Side-chain substitutions in a nanobody against a Bacteroidales ABM domain-containing protein

Our target is an ABM domain-containing protein from Bacteroidales, with this sequence: MIRLNVFVRVNETNREKAIEAAKELTACSLKEEGCIAYDTFESSTRRDVFMICETWQNAEVLAAHEKTAHFAQYVGIIQELAEMKLEKFEF

Our starting nanobody, numbered sequentially along the chain, is: QVQLVESGGALVQPGGSLRLSCAASGFTFFLSRMRWYRQAPGKEREWVAGINLFTGSTKYEDSVKGRFTISRDDARNTVYLQMNSLKPEDTAVYYCAKLDLEDFFEYYYYWGQGTQVTVSS

Every structure and effect described here is computed, by predicting the complex and scoring its interface, and none is measured.

We begin with L31->Y + L101->E in the nanobody, a candidate that is inferior by the score to the starting design, our first reference. In that reference, L31 in CDR1 rests against target F71 and makes a backbone hydrogen bond to target Q79, while L101 in CDR3 lies along target R9 and K85. Glutamate might seem a natural partner for those two basic residues, but their long side chains also offer hydrocarbon surface that may suit leucine. The candidate cannot be placed reliably on the target, so we cannot tell which substitution does the harm.

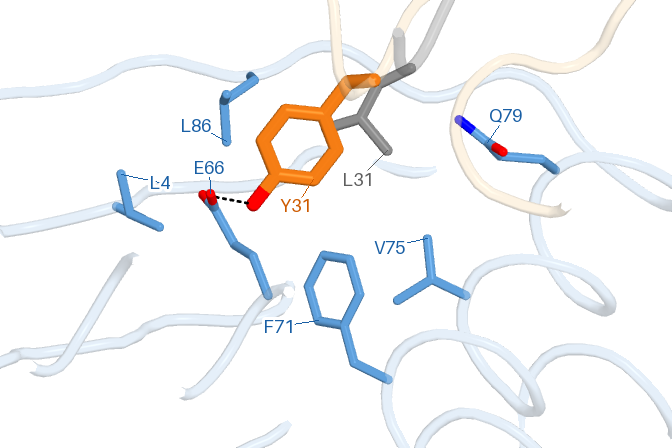
L31->Y is shown with the old side chain in gray, the new one in orange, and target residues including E66, F71 and Q79 in blue. Throughout, dashed lines are the polar contacts of just the one model drawn; some don't hold up in repeat predictions, and the text doesn't count them.

In CDR2, N52->D + F54->L is predicted to impair binding. The nanobody's N52 hydrogen bonds to the backbone of target Q79, and its F54 spreads over a helical patch made of target F71, A72, V75, G76 and Q79. Aspartate gives up the amide's hydrogen bond donor and brings a negative charge near target E80, while leucine offers less surface than the ring. Either could matter, and we have no dependable model of the new contacts.

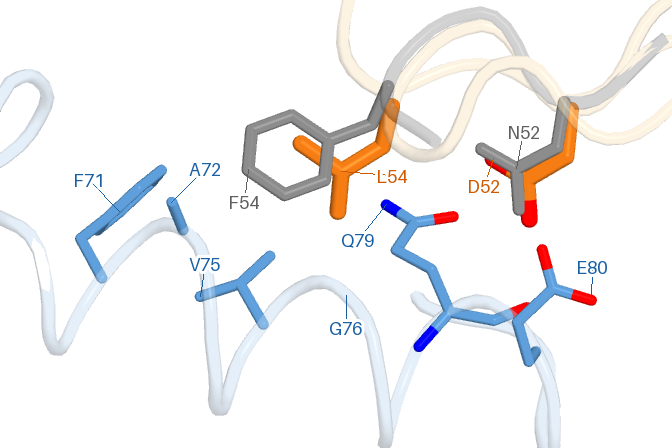
N52->D + F54->L is laid onto the earlier design's pose, beside target F71, V75, Q79 and E80.

The CDR3 pair L99->P + F105->L is also inferior by the score. In the reference, nanobody L99 touches target E83, and nanobody F105 leans on target R46 while forming a backbone hydrogen bond to target R9. Proline restricts the backbone and could reshape the loop, but that is an inference, since the candidate's position is uncertain and two residues change together.

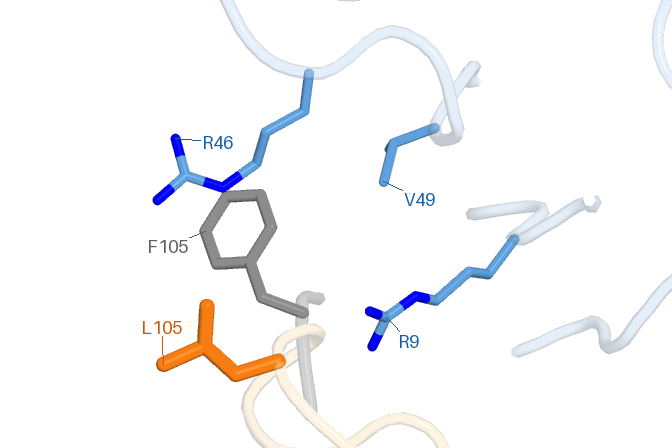
F105->L is overlaid on the earlier design's pose, with target R9, R46 and V49.

Taken alone, F104->S is predicted to impair binding. The nanobody's F104 sits against F7 on a target strand, and with serine no convincing bound arrangement emerges. A small polar side chain cannot replace contact between two aromatic rings, which this particular reference may depend on. We still hold the starting design.

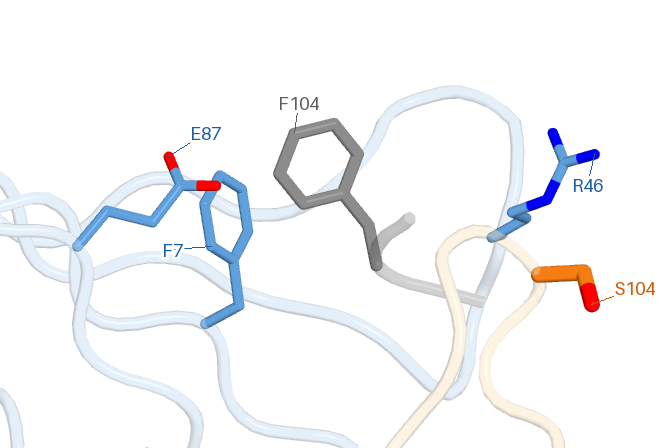
F104->S is placed on the earlier design's pose, near target F7, R46 and E87.

With S57->T, the candidate is superior by the score. Serine at this CDR2 position only grazes target E80, whereas threonine hydrogen bonds to it. Threonine keeps the hydroxyl and adds a methyl group, which may help orient the hydroxyl toward the carboxylate. A salt bridge also appears elsewhere, between nanobody D100 and target K85. We carry T57 forward in the new reference.

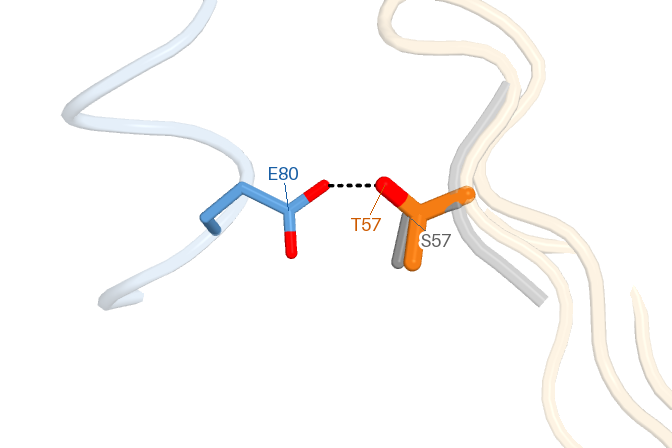
S57->T is shown beside target E80.

Next, E102->W + Y107->F is predicted to impair binding severely. Before the change, nanobody E102 forms a salt bridge with target K85, and nanobody Y107 lies against target R9 and E83. The substitutions remove a charge and a hydroxyl next to a highly charged surface, and add a bulky ring. That looks like a poor chemical match, although without a trustworthy pose we cannot divide the blame.

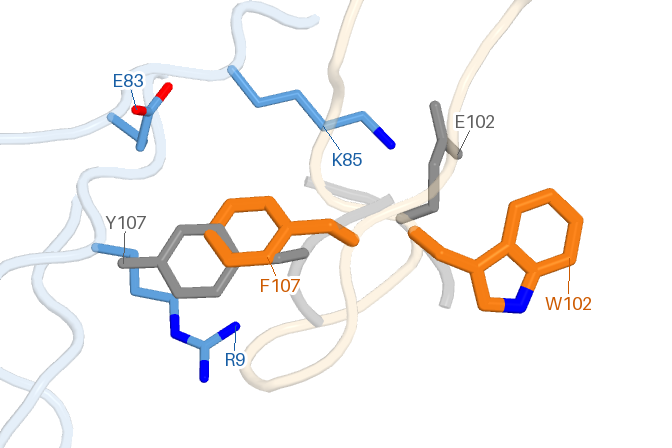
E102->W + Y107->F is shown with target R9, E83 and K85.

The candidate N52->Q + E106->Y comes out far inferior by the score. Glutamine keeps the amide of nanobody N52 but pushes it one carbon farther out, perhaps too far for its place near target Q79. Tyrosine cannot reproduce the salt bridge from nanobody E106 to target R9. Both explanations rest on the old contacts, because the new complex is too uncertain to read.

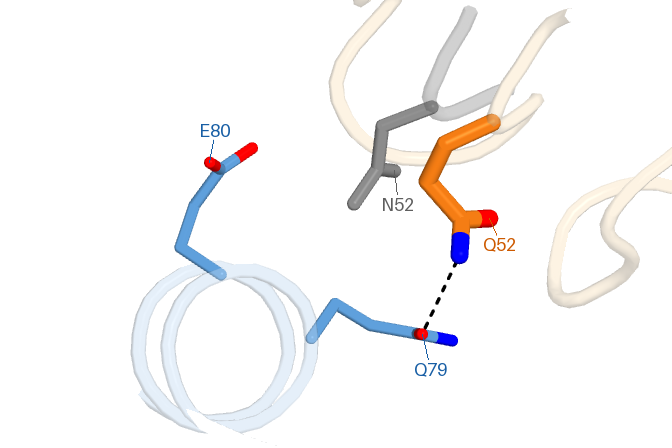
N52->Q appears next to target Q79 and E80.

In CDR1, R33->K is predicted to improve binding greatly. The nanobody's arginine forms a salt bridge with target E83 and a hydrogen bond to the backbone of target Q79. Lysine keeps both and also hydrogen bonds to the backbone of target A82, in the loop between helix and strand. Its compact ammonium group plausibly fits among these backbone oxygens better than the broad, flat guanidinium. Even a substitution that preserves charge can matter a great deal, and K33 joins the reference.

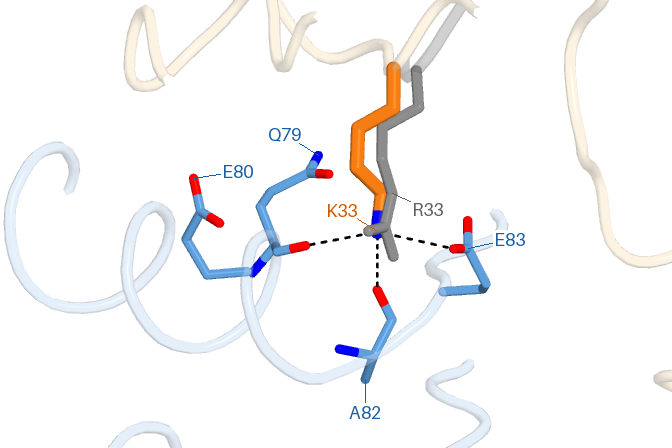
R33->K is shown among target Q79, E80, A82 and E83.

Against this reference, N52->L is inferior by the score. Nanobody N52 now hydrogen bonds to target E80, and leucine can only rest against that residue. The neighbors change too: nanobody T55 and T57 both lose their hydrogen bonds to E80, and T55 its close contact as well. Nanobody K33 settles against target Q79 and E83, but that apparently does not make up for disrupting the polar network around a carboxylate. We keep the asparagine.

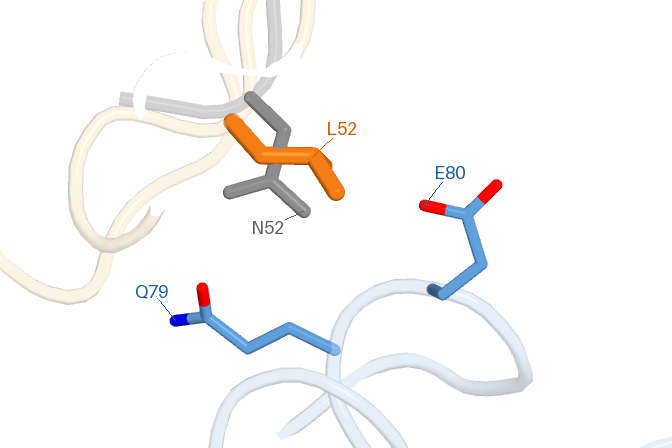
N52->L is drawn with target Q79 and E80.

Now take F54->L + E102->D, which is predicted to improve binding. On the target helix, leucine keeps the ring's contacts with F71 and V75, gives up A72 and G76, and picks up Q79. The shorter aspartate loses the salt bridge to target K85 and scarcely reaches it. Elsewhere, nanobody K33, N52 and L101 gain contact with target Q79, E80 and M84, respectively, while nanobody T55 loses packing against E80 and T57 its hydrogen bond to it.

The interface may be seating itself differently, but neither substitution can take the credit alone. We have seen F54->L in an inferior pair, so its partner or the surrounding sequence evidently matters. Both substitutions go into the reference.

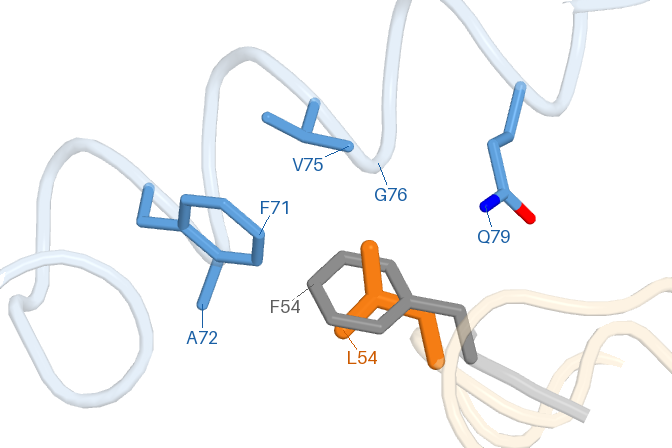
F54->L is shown against target F71, A72, V75, G76 and Q79.

On its own, F105->L leaves the score essentially unchanged. Leucine preserves the nanobody's contacts with target F7 and V49 and the backbone hydrogen bond to target R9. It adds contact with target K85 and a backbone hydrogen bond to target R46, which also gains a salt bridge from nanobody E106. These extra contacts bring no clear benefit. Either hydrophobic residue seems to serve here, and F105 stays.

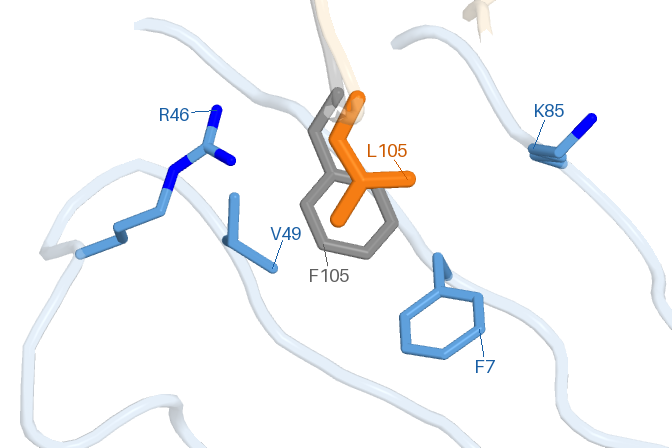
F105->L is shown with target F7, R46, V49 and K85.

The substitution L101->V is predicted to impair binding. The nanobody's leucine spans target R9, E83, M84 and K85, and the shorter valine no longer reaches M84. Nanobody D103 also comes close to target E87, putting like charges together, although nanobody E106 gains a salt bridge to target R46. The likely lesson is that this position needs reach as well as hydrophobicity.

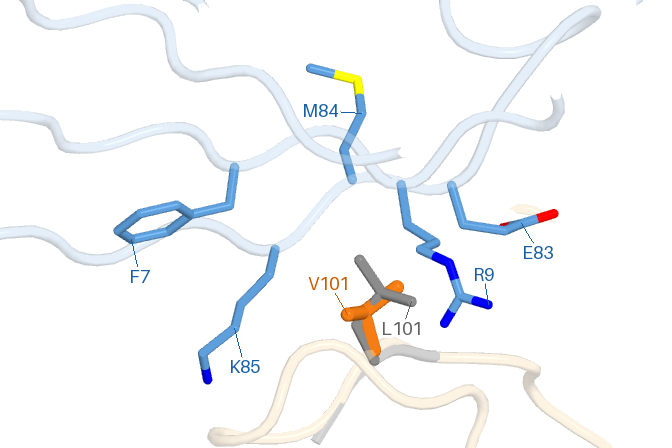
L101->V is drawn beside target F7, R9, E83, M84 and K85.

By the score, F30->H + L101->R is far inferior to the reference. Nanobody F30 normally rests on target E66, and histidine makes that ring smaller and more polar. Arginine in place of nanobody L101 would put a positive charge beside target R9 and K85. Repulsion is a reasonable guess, but the prediction settles on no clear pose, and the histidine may contribute.

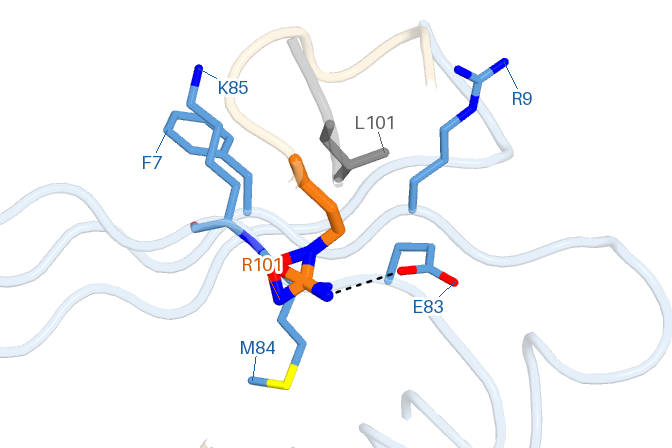
L101->R appears with target F7, R9, E83, M84 and K85.

We return to F104->S, and this time predicted binding is about the same. In the current reference, nanobody F104 no longer lies on target F7. Its contact is a backbone hydrogen bond to target R46, which serine retains, and nanobody E106 gains a salt bridge to R46. This may explain why a substitution that is costly in the starting design is tolerated here: the ring has less to do. The reference keeps F104.

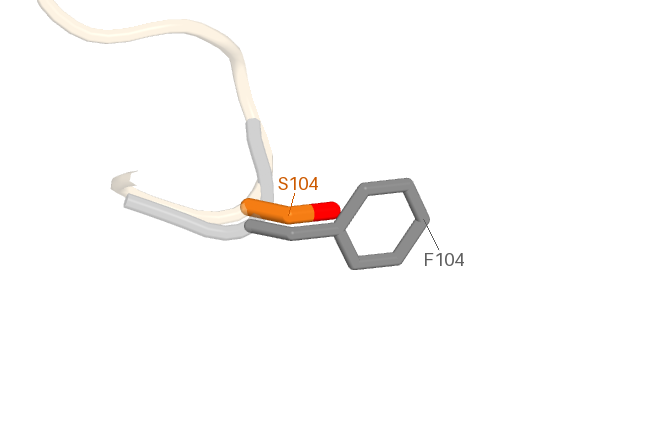
F104->S is shown with no target residue near enough to draw.

The candidate D102->L is inferior by the score. Aspartate only brushes target K85, and leucine makes no consistent contact, but the rest of CDR3 rearranges. Target K85 trades its salt bridge with nanobody D103 for one with nanobody D100. The nanobody's F104 loses its backbone hydrogen bond to target R46 and replaces its neighbor F105 against target F7. A residue with little direct contact may thus matter through the shape of its loop.

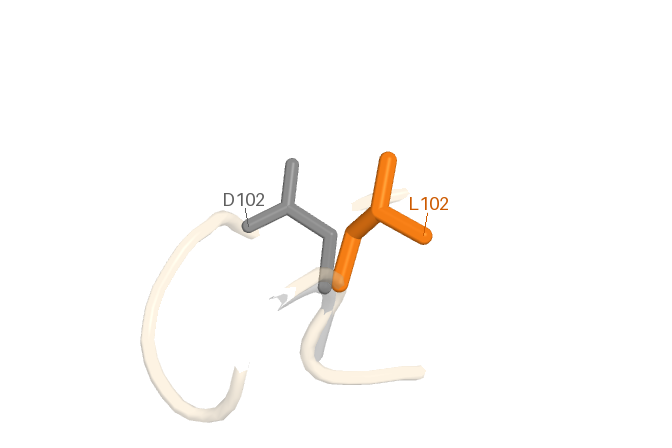
D102->L is shown alone, as no target residue lies within drawing range.

For L101->H, the prediction is that binding is greatly impaired. There is no reliable placement to compare with leucine's contacts along target R9, E83, M84 and K85. Still, this is a single substitution, so we can assign the loss to nanobody position 101. A rigid, polar ring presumably fits this stretch of strand poorly compared with an aliphatic side chain.

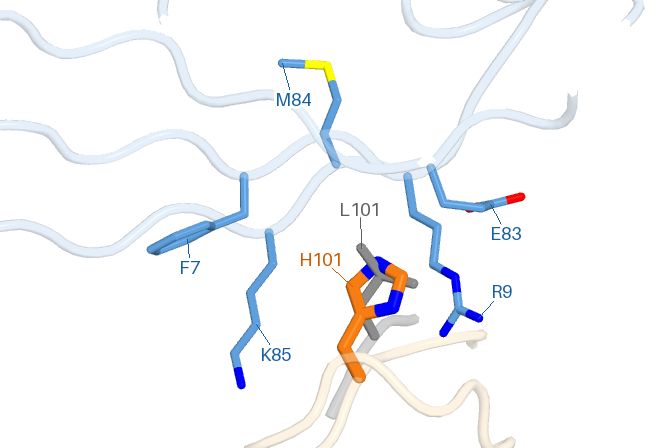
L101->H is shown near target F7, R9, E83, M84 and K85.

Combining L31->N + E106->D gives a candidate that is inferior by the score. Asparagine keeps the backbone hydrogen bond to target Q79 but loses leucine's contact with target F71, while aspartate preserves the salt bridge to target R9. Nanobody L54 shifts from target Q79 to A72, and nanobody T55 loses its hydrogen bond to target E80. The missing hydrophobic contact is the more obvious suspect, though the pair does not isolate it.

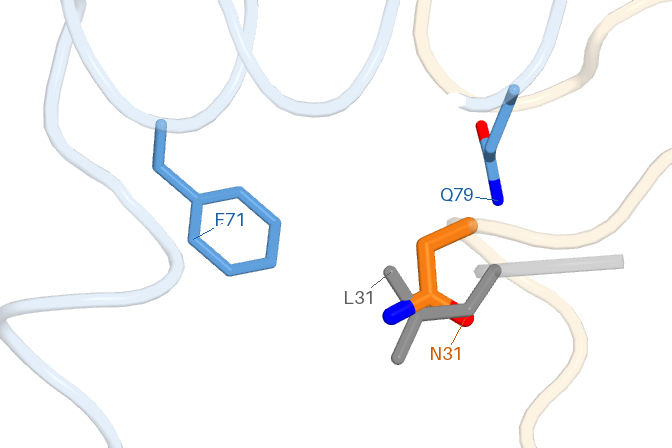
L31->N is drawn with target F71 and Q79.

The pair L31->K + L99->M is predicted to impair binding. Lysine retains the backbone hydrogen bond to target Q79 and gains a salt bridge to target E66, but contact with target F71 disappears again. Methionine touches target E83 just as leucine does. A salt bridge may be poor compensation for leaving an aromatic surface less covered, although we cannot exclude a cost from the methionine.

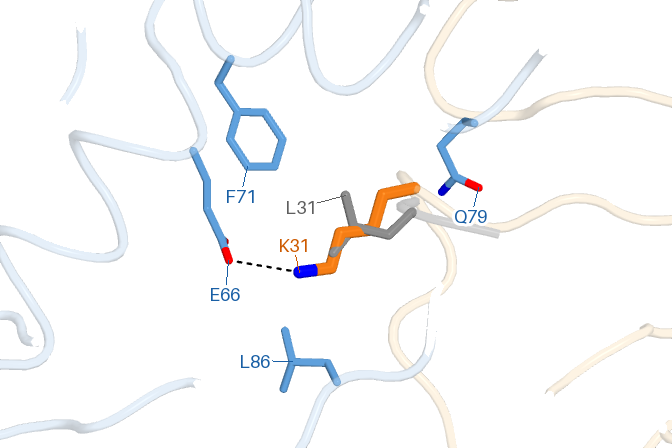
L31->K is shown with target E66, F71, Q79 and L86.

The best design overall carries R33->K + F54->L + S57->T + E102->D. It is far superior to the start by the score, and its interface is predicted with moderate confidence. Its sequence is: QVQLVESGGALVQPGGSLRLSCAASGFTFFLSKMRWYRQAPGKEREWVAGINLLTGTTKYEDSVKGRFTISRDDARNTVYLQMNSLKPEDTAVYYCAKLDLDDFFEYYYYWGQGTQVTVSS

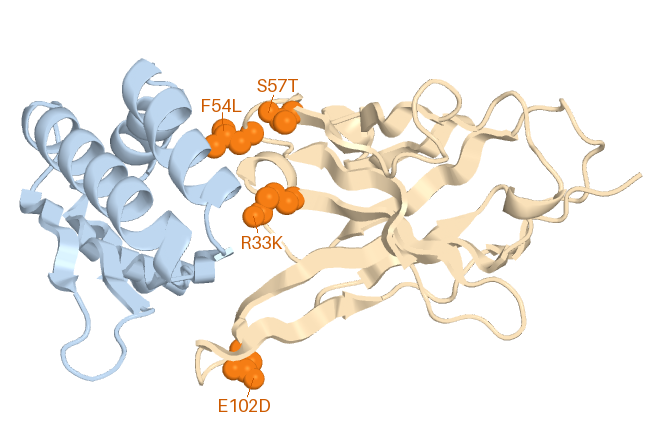
The whole final complex shows the target in pale blue and the nanobody in pale orange, with side chains that differ from the start as orange spheres.

So what does this target want from a binder? Along the helix bearing target F71 and V75, the predictions favor hydrophobic side chains, supplied by nanobody L31 and L54. Where that helix turns into a strand, they strongly favor lysine over arginine at nanobody position 33, reaching the backbone of target Q79 and A82 and sharing target E83 with nanobody R35. Around target E80, they favor small polar residues, the nanobody's N52, T55 and T57, with its K59 supplying a countercharge.

Across the target strands, the predictions favor leucine at nanobody position 101, phenylalanine or leucine at 105, and an acidic CDR3 in which D103 and E106 pair with target K85 and R9. They argue against a shorter or polar side chain at nanobody position 101, against leucine at 52 or 102, and, on evidence from paired substitutions only, against giving up L31. The ring at nanobody position 104 appears dispensable only once it has left target F7, so each substitution has to be judged in the design that will carry it.